Mutating a nanobody against a DUF3775 domain

A lone arginine stands out in an otherwise acidic site on our target, a DUF3775 domain-containing protein from Pseudomonadota. The rest of the site is helical surface rich in aspartate, together with a largely polar loop. The binder is a 124-residue nanobody, numbered sequentially rather than by an antibody scheme.

Target sequence: MAAVTHVCTIEHVAKMLDEDLEMLEAIAENDDNLSYGAIISIYTGSEEGITALTNDGIGELKDMLHDARRSPDAWHSFLKDFVADPDIIARVKENGPR

Starting nanobody: QVQLVESGGGLVQAGGSLRLSCAASGRTISIYDTGWFRQAPGKEREFVAAIRKGRGNTYYADSVKGRFTISRDNAKNTVYLQMNSLKPEDTAVYYCAANERYRKVRREESYDYWGQGTQVTVSS

Backbone model:
Amino acid sequence: MAAVTHVCTIEHVAKMLDEDLEMLEAIAENDDNLSYGAIISIYTGSEEGITALTNDGIGELKDMLHDARRSPDAWHSFLKDFVADPDIIARVKENGPR
Amino acid sequence: QVQLVESGGGLVQAGGSLRLSCAASGRTISIYDTGWFRQAPGKEREFVAAIRKGRGNTYYADSVKGRFTISRDNAKNTVYLQMNSLKPEDTAVYYCAANERYRKVRREESYDYWGQGTQVTVSS
């Protein structure tokens, strides 16, 4: 296992991948969705932590989204399983990734 | 279509070790997410460990984390489950499963292909 030398905030990852930030946050909040060590919580001294991803986590997320976008049926199934929140799903279907 | 055959089960004393093998044929194992599940008599099948296709990210049930290690040998077209520090509660039939799609690895319904299982019995 390679040592982690840098991470990207989930906000930056959303920009890098042109994906919806709330969608990525929903994926990251469920520990079933990404492997151990994909996500780092950065404590800033406030109650709000900052969610960041390792390179392995970014790669995993890329692979996940690439597979999900292979067809409309795959995309619908992915949103239901990995995002689940109907408000986020509705917005993502309407607006597309950012 | 991929076919999966588990092997390496048996009787072992508590504290002992076993290595299970999941040999794939028909297709290359590296294009599948591969998982291990287990089922004790009278209980529902439960997730044990999984390895993602490609990068090989790994997942473990809390009950086995630190004791079990999943790995893949692409040259042998085989996924392994190294089980250390075995306990009587690890006694079960262990199943290998595979799925080509990117789905939740901990859910048994994510997997389309299943082996027939291998018995692991841990005596106290």

Every structure and outcome here is inferred from a model's prediction of the interface, and none is measured.

In the starting complex, the binder's CDR2 (Arg55, Asn57, Tyr59) meets target Ser35, Asp56 and Glu60. In CDR3, Arg101 lies against that lone target arginine, Arg70, and Tyr102 rests on the same helix. Binder Lys104, Arg106 and Arg107 reach toward target Asp32, Asn33, Asp81 and Phe82. Each mutant is made from the current lead, initially this design, and compared with it.

Mutant 1. The binder is altered by p.Tyr102Asn + p.Arg103Leu, and its predicted grip on the target loosens. In the lead, Tyr102 packs against target Asp63, Met64 and Asp67, while Arg103 only grazes target Phe82. The model cannot place the mutant reliably, so there are no new contacts to read. Both a ring and a positive charge are gone, and we cannot separate their effects.

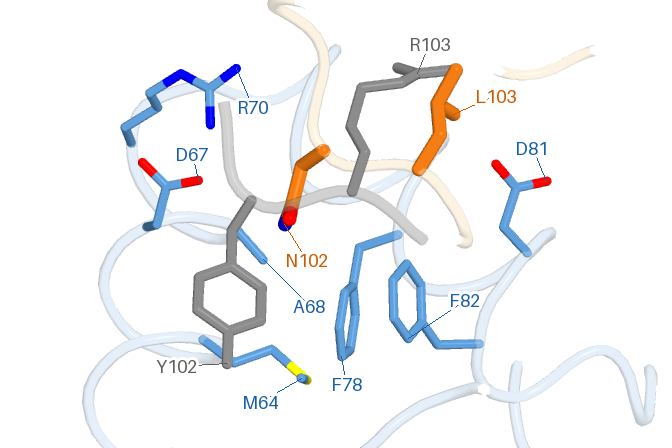
The p.Tyr102Asn + p.Arg103Leu sites near target Met64, Asp67, Arg70 and Phe82, with old side chains gray, new ones orange and target residues blue. The close-ups each come from a single predicted structure, whose polar contacts are dashed; the discussion ignores those that don't recur across predictions.

Mutant 2. Next comes p.Lys104Arg, and the predicted verdict is an impaired binder. Lys104 hydrogen-bonds to target Asn33 and the backbone of Asp81 while lying against Phe82. With arginine, no dependable complex emerges. The charge is unchanged, so I suspect the broad guanidinium group fits poorly where lysine's compact amine sits.

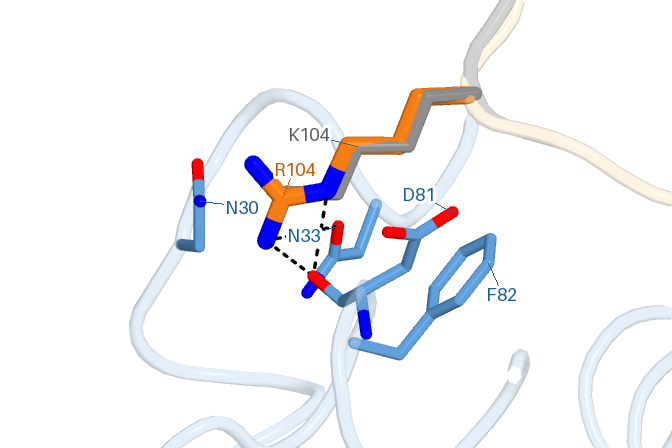
Close-up of p.Lys104Arg with target Asn30, Asn33, Asp81 and Phe82.

Mutant 3. For p.Arg101Gly, the model expects binding to hold. Arg101 packs against target Arg70, bringing like charges together, whereas glycine just brushes Asp67 and Arg70. Binder Arg55 also picks up a salt bridge to target Asp63. Relief from repulsion may roughly cancel the lost packing.

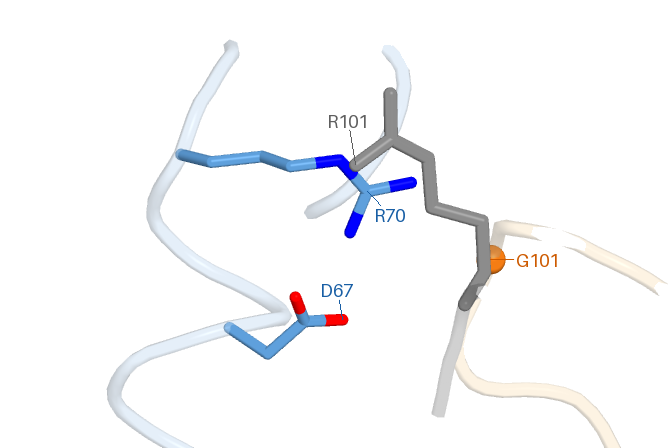
Close-up of p.Arg101Gly with target Asp67 and Arg70.

Mutant 4. Relative to the current lead, p.Tyr102Ser gives an equivalent predicted binder. Serine gives up the tyrosine's packing on target Asp63 and Met64, but keeps the main-chain hydrogen bond to Asp67 and adds one from its side chain. The ring is apparently dispensable when a small donor can engage that carboxylate.

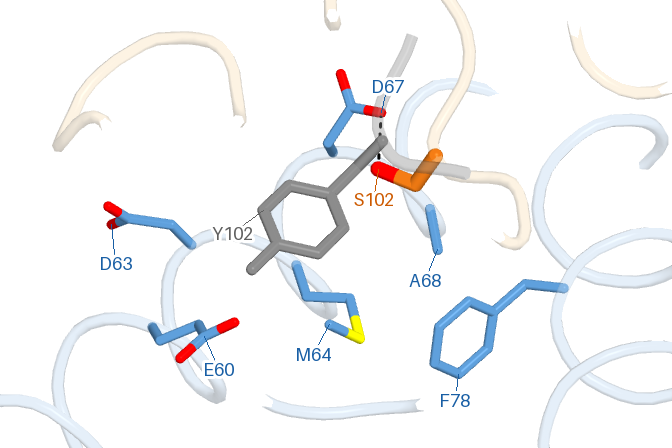
Close-up of p.Tyr102Ser with target Asp63, Met64 and Asp67.

Mutant 5. The modelled binding of p.Arg55Tyr parallels the current lead's. A salt bridge to target Asp56 and contact with Gly59 give way to a ring resting on Asp56, and binder Lys104 loses its bond to the target's Asp81 backbone. Packing seems able to stand in for charge at this CDR2 position.

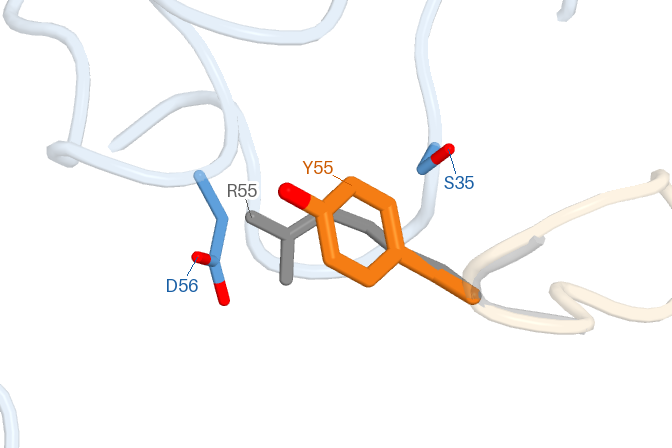
Close-up of p.Arg55Tyr with target Ser35 and Asp56, the old binder laid onto the new pose.

Mutant 6. The binder takes p.Arg101Ser, and its computed grip stays about as it was. Serine hydrogen-bonds to target Arg70 in place of the arginine-against-arginine contact. That looks like kinder chemistry, yet as with glycine, removing the like charge is not enough to change the lead.

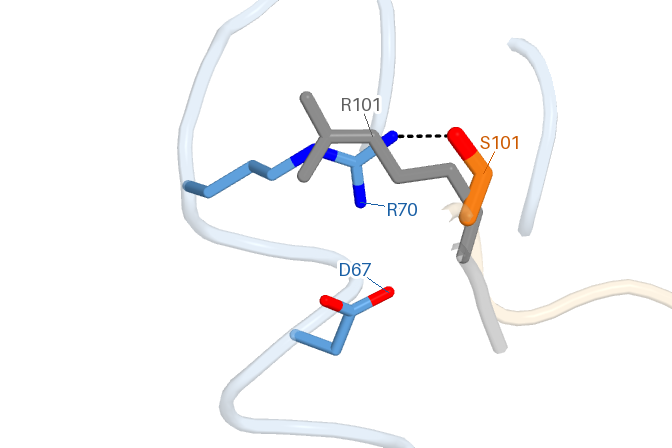
Close-up of p.Arg101Ser with target Asp67 and Arg70.

Mutant 7. For p.Asn57Ser + p.Lys104Arg, the predicted verdict is an impaired binder. The lead's Asn57 hydrogen-bonds to target Ser35 and touches Glu60, and its Lys104 links target Asn33 to Asp81. The mutant's placement is too uncertain to interpret. Since p.Lys104Arg is harmful alone, we learn little about the serine beyond its failure to rescue.

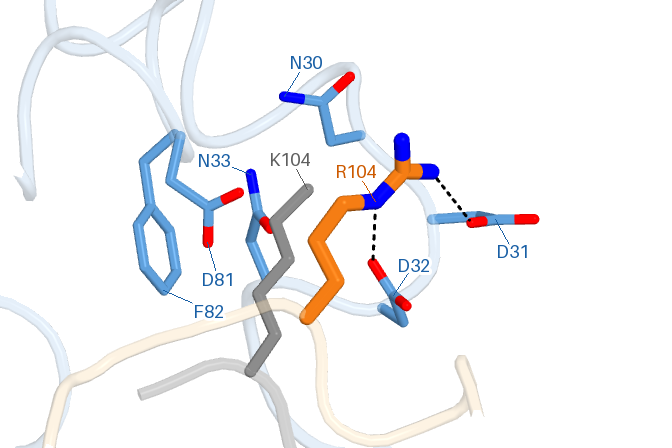
Close-up of p.Lys104Arg in this double mutant, with target Asp32, Asn33, Asp81 and Phe82.

Mutant 8. With p.Arg55Thr + p.Arg101Tyr, the model expects binding to fall. The arginines that meet target Asp56 and Arg70 both go, and no convincing pose remains. Each has been replaced singly without harm, so the trouble may lie in these particular side chains or in shedding so much positive charge against an acidic surface.

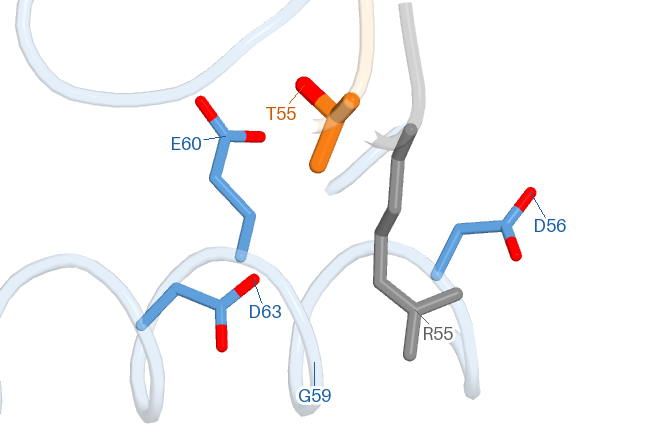
Close-up of p.Arg55Thr with target Asp56, Gly59, Glu60 and Asp63.

Mutant 9. Compared with the current lead, p.Lys104Val makes a poorer predicted binder, again without a trustworthy pose. Valine is short and branched, and its side chain cannot donate lysine's hydrogen bonds to target Asn33 and Asp81. Taken with the arginine result, this suggests a need for both lysine's reach and its small charged tip.

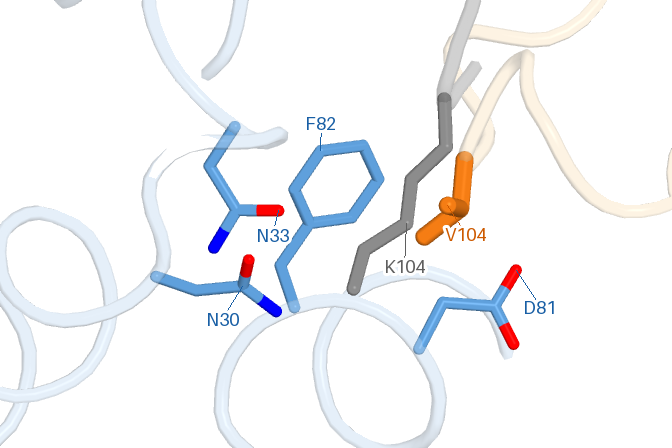
Close-up of p.Lys104Val with target Asn30, Asn33, Asp81 and Phe82.

Mutant 10. In predicted binding, p.Arg55Gln + p.Arg103Ala underperforms the current lead. Glutamine cannot form Arg55's salt bridge to target Asp56, and alanine removes a side chain that only skims Phe82. The model finds no firm placement. Such modest contacts hardly explain the result, though overall charge might.

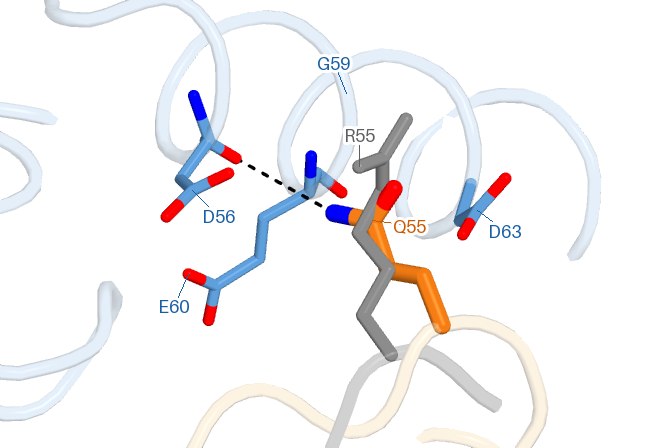
Close-up of p.Arg55Gln with target Asp56, Gly59, Glu60 and Asp63.

Mutant 11. The binder is changed by p.Arg55Thr + p.Arg107Leu, and its modelled grip slackens. Neither replacement can keep the lead's salt bridges, from Arg55 to target Asp56 and from Arg107 to target Asp81, and the pose becomes uncertain. Neither mutation is isolated, but every mutant so far that removes a pair of arginines has fared worse.

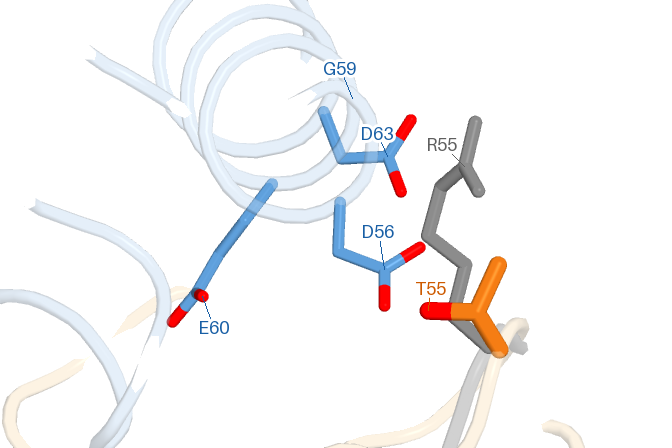
Close-up of p.Arg55Thr with target Asp56, Gly59, Glu60 and Asp63, the mutant laid onto the earlier design's pose.

Mutant 12. For p.Tyr59Phe, the computed verdict is an equivalent binder. Removing this CDR2 hydroxyl costs the hydrogen bonds to target Glu60 and the Ser35 backbone, while the ring stays against Leu34 and Ser35. I infer that those bonds add little, perhaps because water serves the same groups about as well.

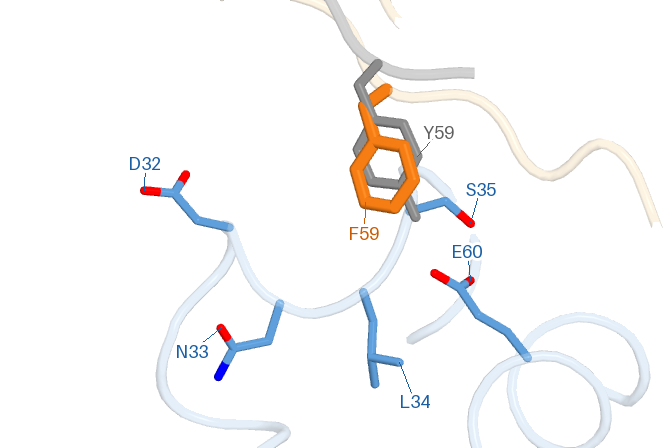
Close-up of p.Tyr59Phe with target Leu34, Ser35 and Glu60.

Mutant 13. For p.Tyr102Lys, the model expects binding to drop. Lysine might seem a natural partner for target Asp63 and Asp67, where the tyrosine lies, but no reliable complex forms. Since serine is tolerated, ring loss alone is an unlikely cause. A long cation may sit badly by target Met64, or among the binder's own basic CDR3 residues.

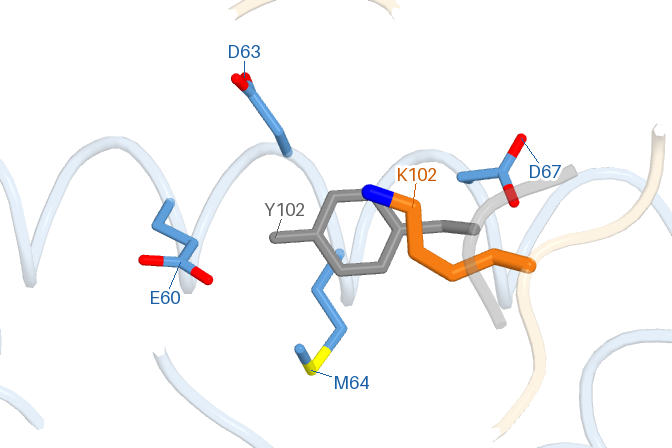
Close-up of p.Tyr102Lys with target Glu60, Asp63, Met64 and Asp67.

Mutant 14. Relative to the current lead, p.Arg103Lys leaves predicted binding about equal. Either side chain makes only glancing contact with target Phe82, and the charge is preserved. Binder Arg107 switches its salt bridge from target Asp81 to Asp32, suggesting that either acid will serve.

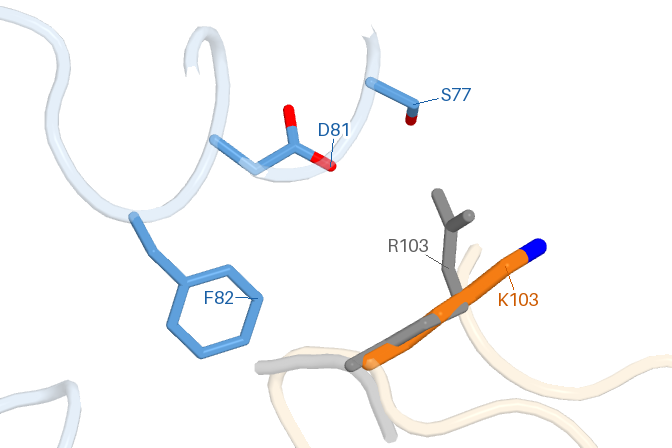
Close-up of p.Arg103Lys with target Ser77, Asp81 and Phe82.

Mutant 15. The predicted binding of p.Tyr59His + p.Arg101His outperforms the current lead's, and both mutations are carried forward. His101 hydrogen-bonds to target Asp67 and packs against Asp67 and Arg70, plausibly keeping contact without arginine's repulsion. His59 gives up the tyrosine's contacts and merely brushes target Asp32, while binder Lys104 now packs on Asp81 instead of bonding to its backbone. His101 looks the likelier contributor, but neither histidine is tested alone.

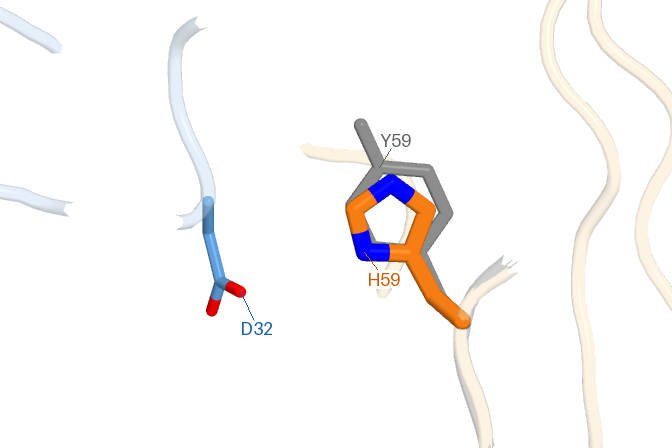
Close-up of p.Tyr59His with target Asp32, the old binder laid onto the new pose.

Mutant 16. The new lead is altered by p.Asn57Tyr + p.His101Ser, and its expected grip is about unchanged. Where Asn57 touches target Ser35, tyrosine lies along target Asp56, Gly59 and Glu60, bonding to the Glu60 backbone. Ser101 hydrogen-bonds to target Arg70 but gives up Asp67. Binder Lys53 and Arg55 gain salt bridges to target Asp67 and Asp63, while Tyr102 leaves Asp63 and Lys104 loses its bond to Asn33. Gains and losses seem to balance, and neither mutation is kept.

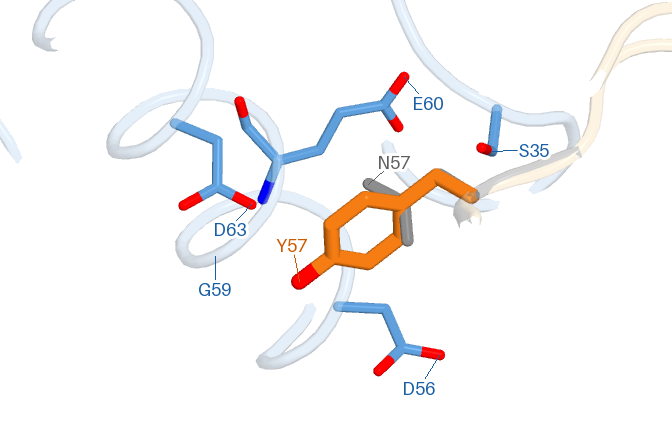
Close-up of p.Asn57Tyr with target Ser35, Asp56, Gly59 and Glu60, the old binder laid onto the new pose.

Mutant 17. For p.Arg55His + p.Asn57Gly, the predicted verdict is an improved binder, and it becomes the current lead. His55 trades the salt bridge with target Asp56 for packing on Gly59, and Gly57 keeps only a trace of the contact with target Ser35. Binder Thr58 gains a main-chain hydrogen bond with the backbone of target Tyr36. Smaller side chains may let CDR2 settle closer, although the credit belongs to the pair.

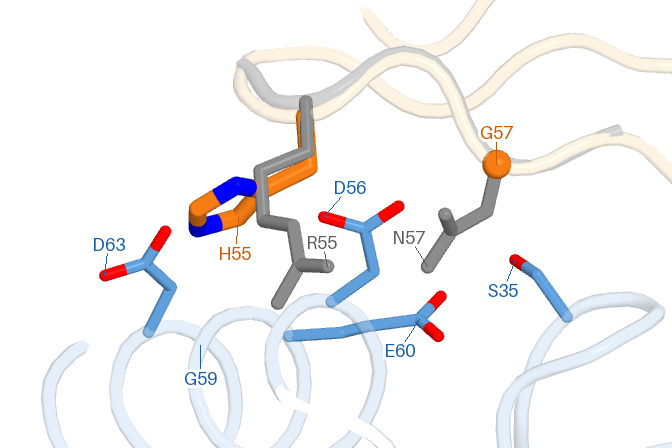
Close-up of p.Arg55His + p.Asn57Gly with target Ser35, Asp56, Gly59 and Glu60, the old binder laid onto the new pose.

Mutant 18. For p.His59Trp, the model expects binding to rise, and the mutation is kept. In the current lead, His59 touches and hydrogen-bonds to target Ser35. Tryptophan spreads over target Asp32, Leu34 and Ser35 and bonds to the Asp31 backbone. Binder His55 shifts from target Gly59 to Asp56, and the Thr58 backbone bond disappears. The indole probably more than repays that loss by covering more of the loop and bringing a donor to its main chain.

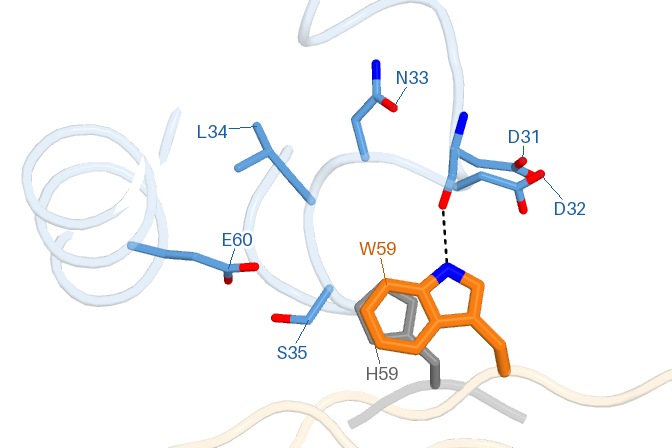
Close-up of p.His59Trp with target Asp31, Asp32, Leu34 and Ser35.

Mutant 19. Relative to the current lead, p.Asn99Glu makes a better predicted binder, and it is carried forward. Neither side chain at this CDR3 position touches the target consistently, though binder Arg52 now packs against target Glu60. Direct contacts do not explain the gain. The glutamate may help organize the binder's own basic loops, but that is conjecture.

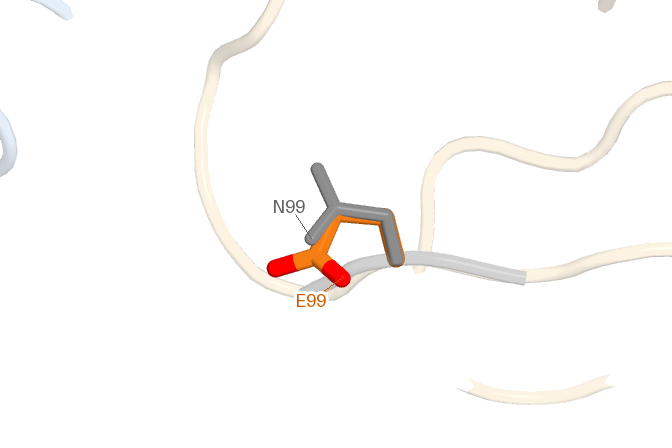
Close-up of p.Asn99Glu, with no target residue near enough to be drawn.

Mutant 19 is the best design overall, carrying p.Arg55His + p.Asn57Gly + p.Tyr59Trp + p.Asn99Glu + p.Arg101His. Its interface is modelled with confidence, and its predicted binding is far better than the starting design's.

Final nanobody: QVQLVESGGGLVQAGGSLRLSCAASGRTISIYDTGWFRQAPGKEREFVAAIRKGHGGTWYADSVKGRFTISRDNAKNTVYLQMNSLKPEDTAVYYCAAEEHYRKVRREESYDYWGQGTQVTVSS

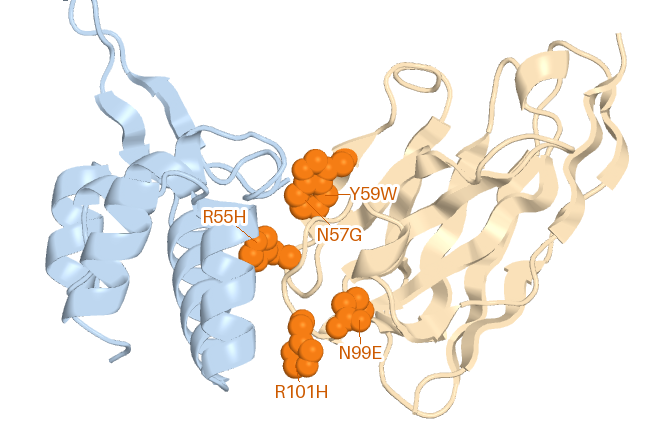
The final complex, with the target pale blue, the binder pale orange and side chains that differ from the start as orange spheres.

So what does this target want? In CDR3, the predictions favor lysine at binder position 104, bonded to target Asn33 and lying against Asp81 and Phe82, with Arg106 and Arg107 pairing with target Asp32 and Asp81. Position 102 holds target Asp67 through its main chain and accepts tyrosine or serine. Opposite target Asp67 and Arg70, the best design has histidine at 101, although that position tolerates small residues too.

In CDR2, the predictions favor tryptophan at 59, covering the target loop from Asp31 to Ser35. They also favor histidine at 55 paired with glycine at 57, and in the final model binder His55 and Arg52 both engage target Glu60. Away from direct contact, glutamate is preferred to asparagine at 99.

They argue against arginine or valine at 104, lysine at 102, and the tested mutants that remove a pair of arginines together. Acidic as the site is, the models reward positive charge in particular places, with rings and hydrogen-bond donors fitted between them.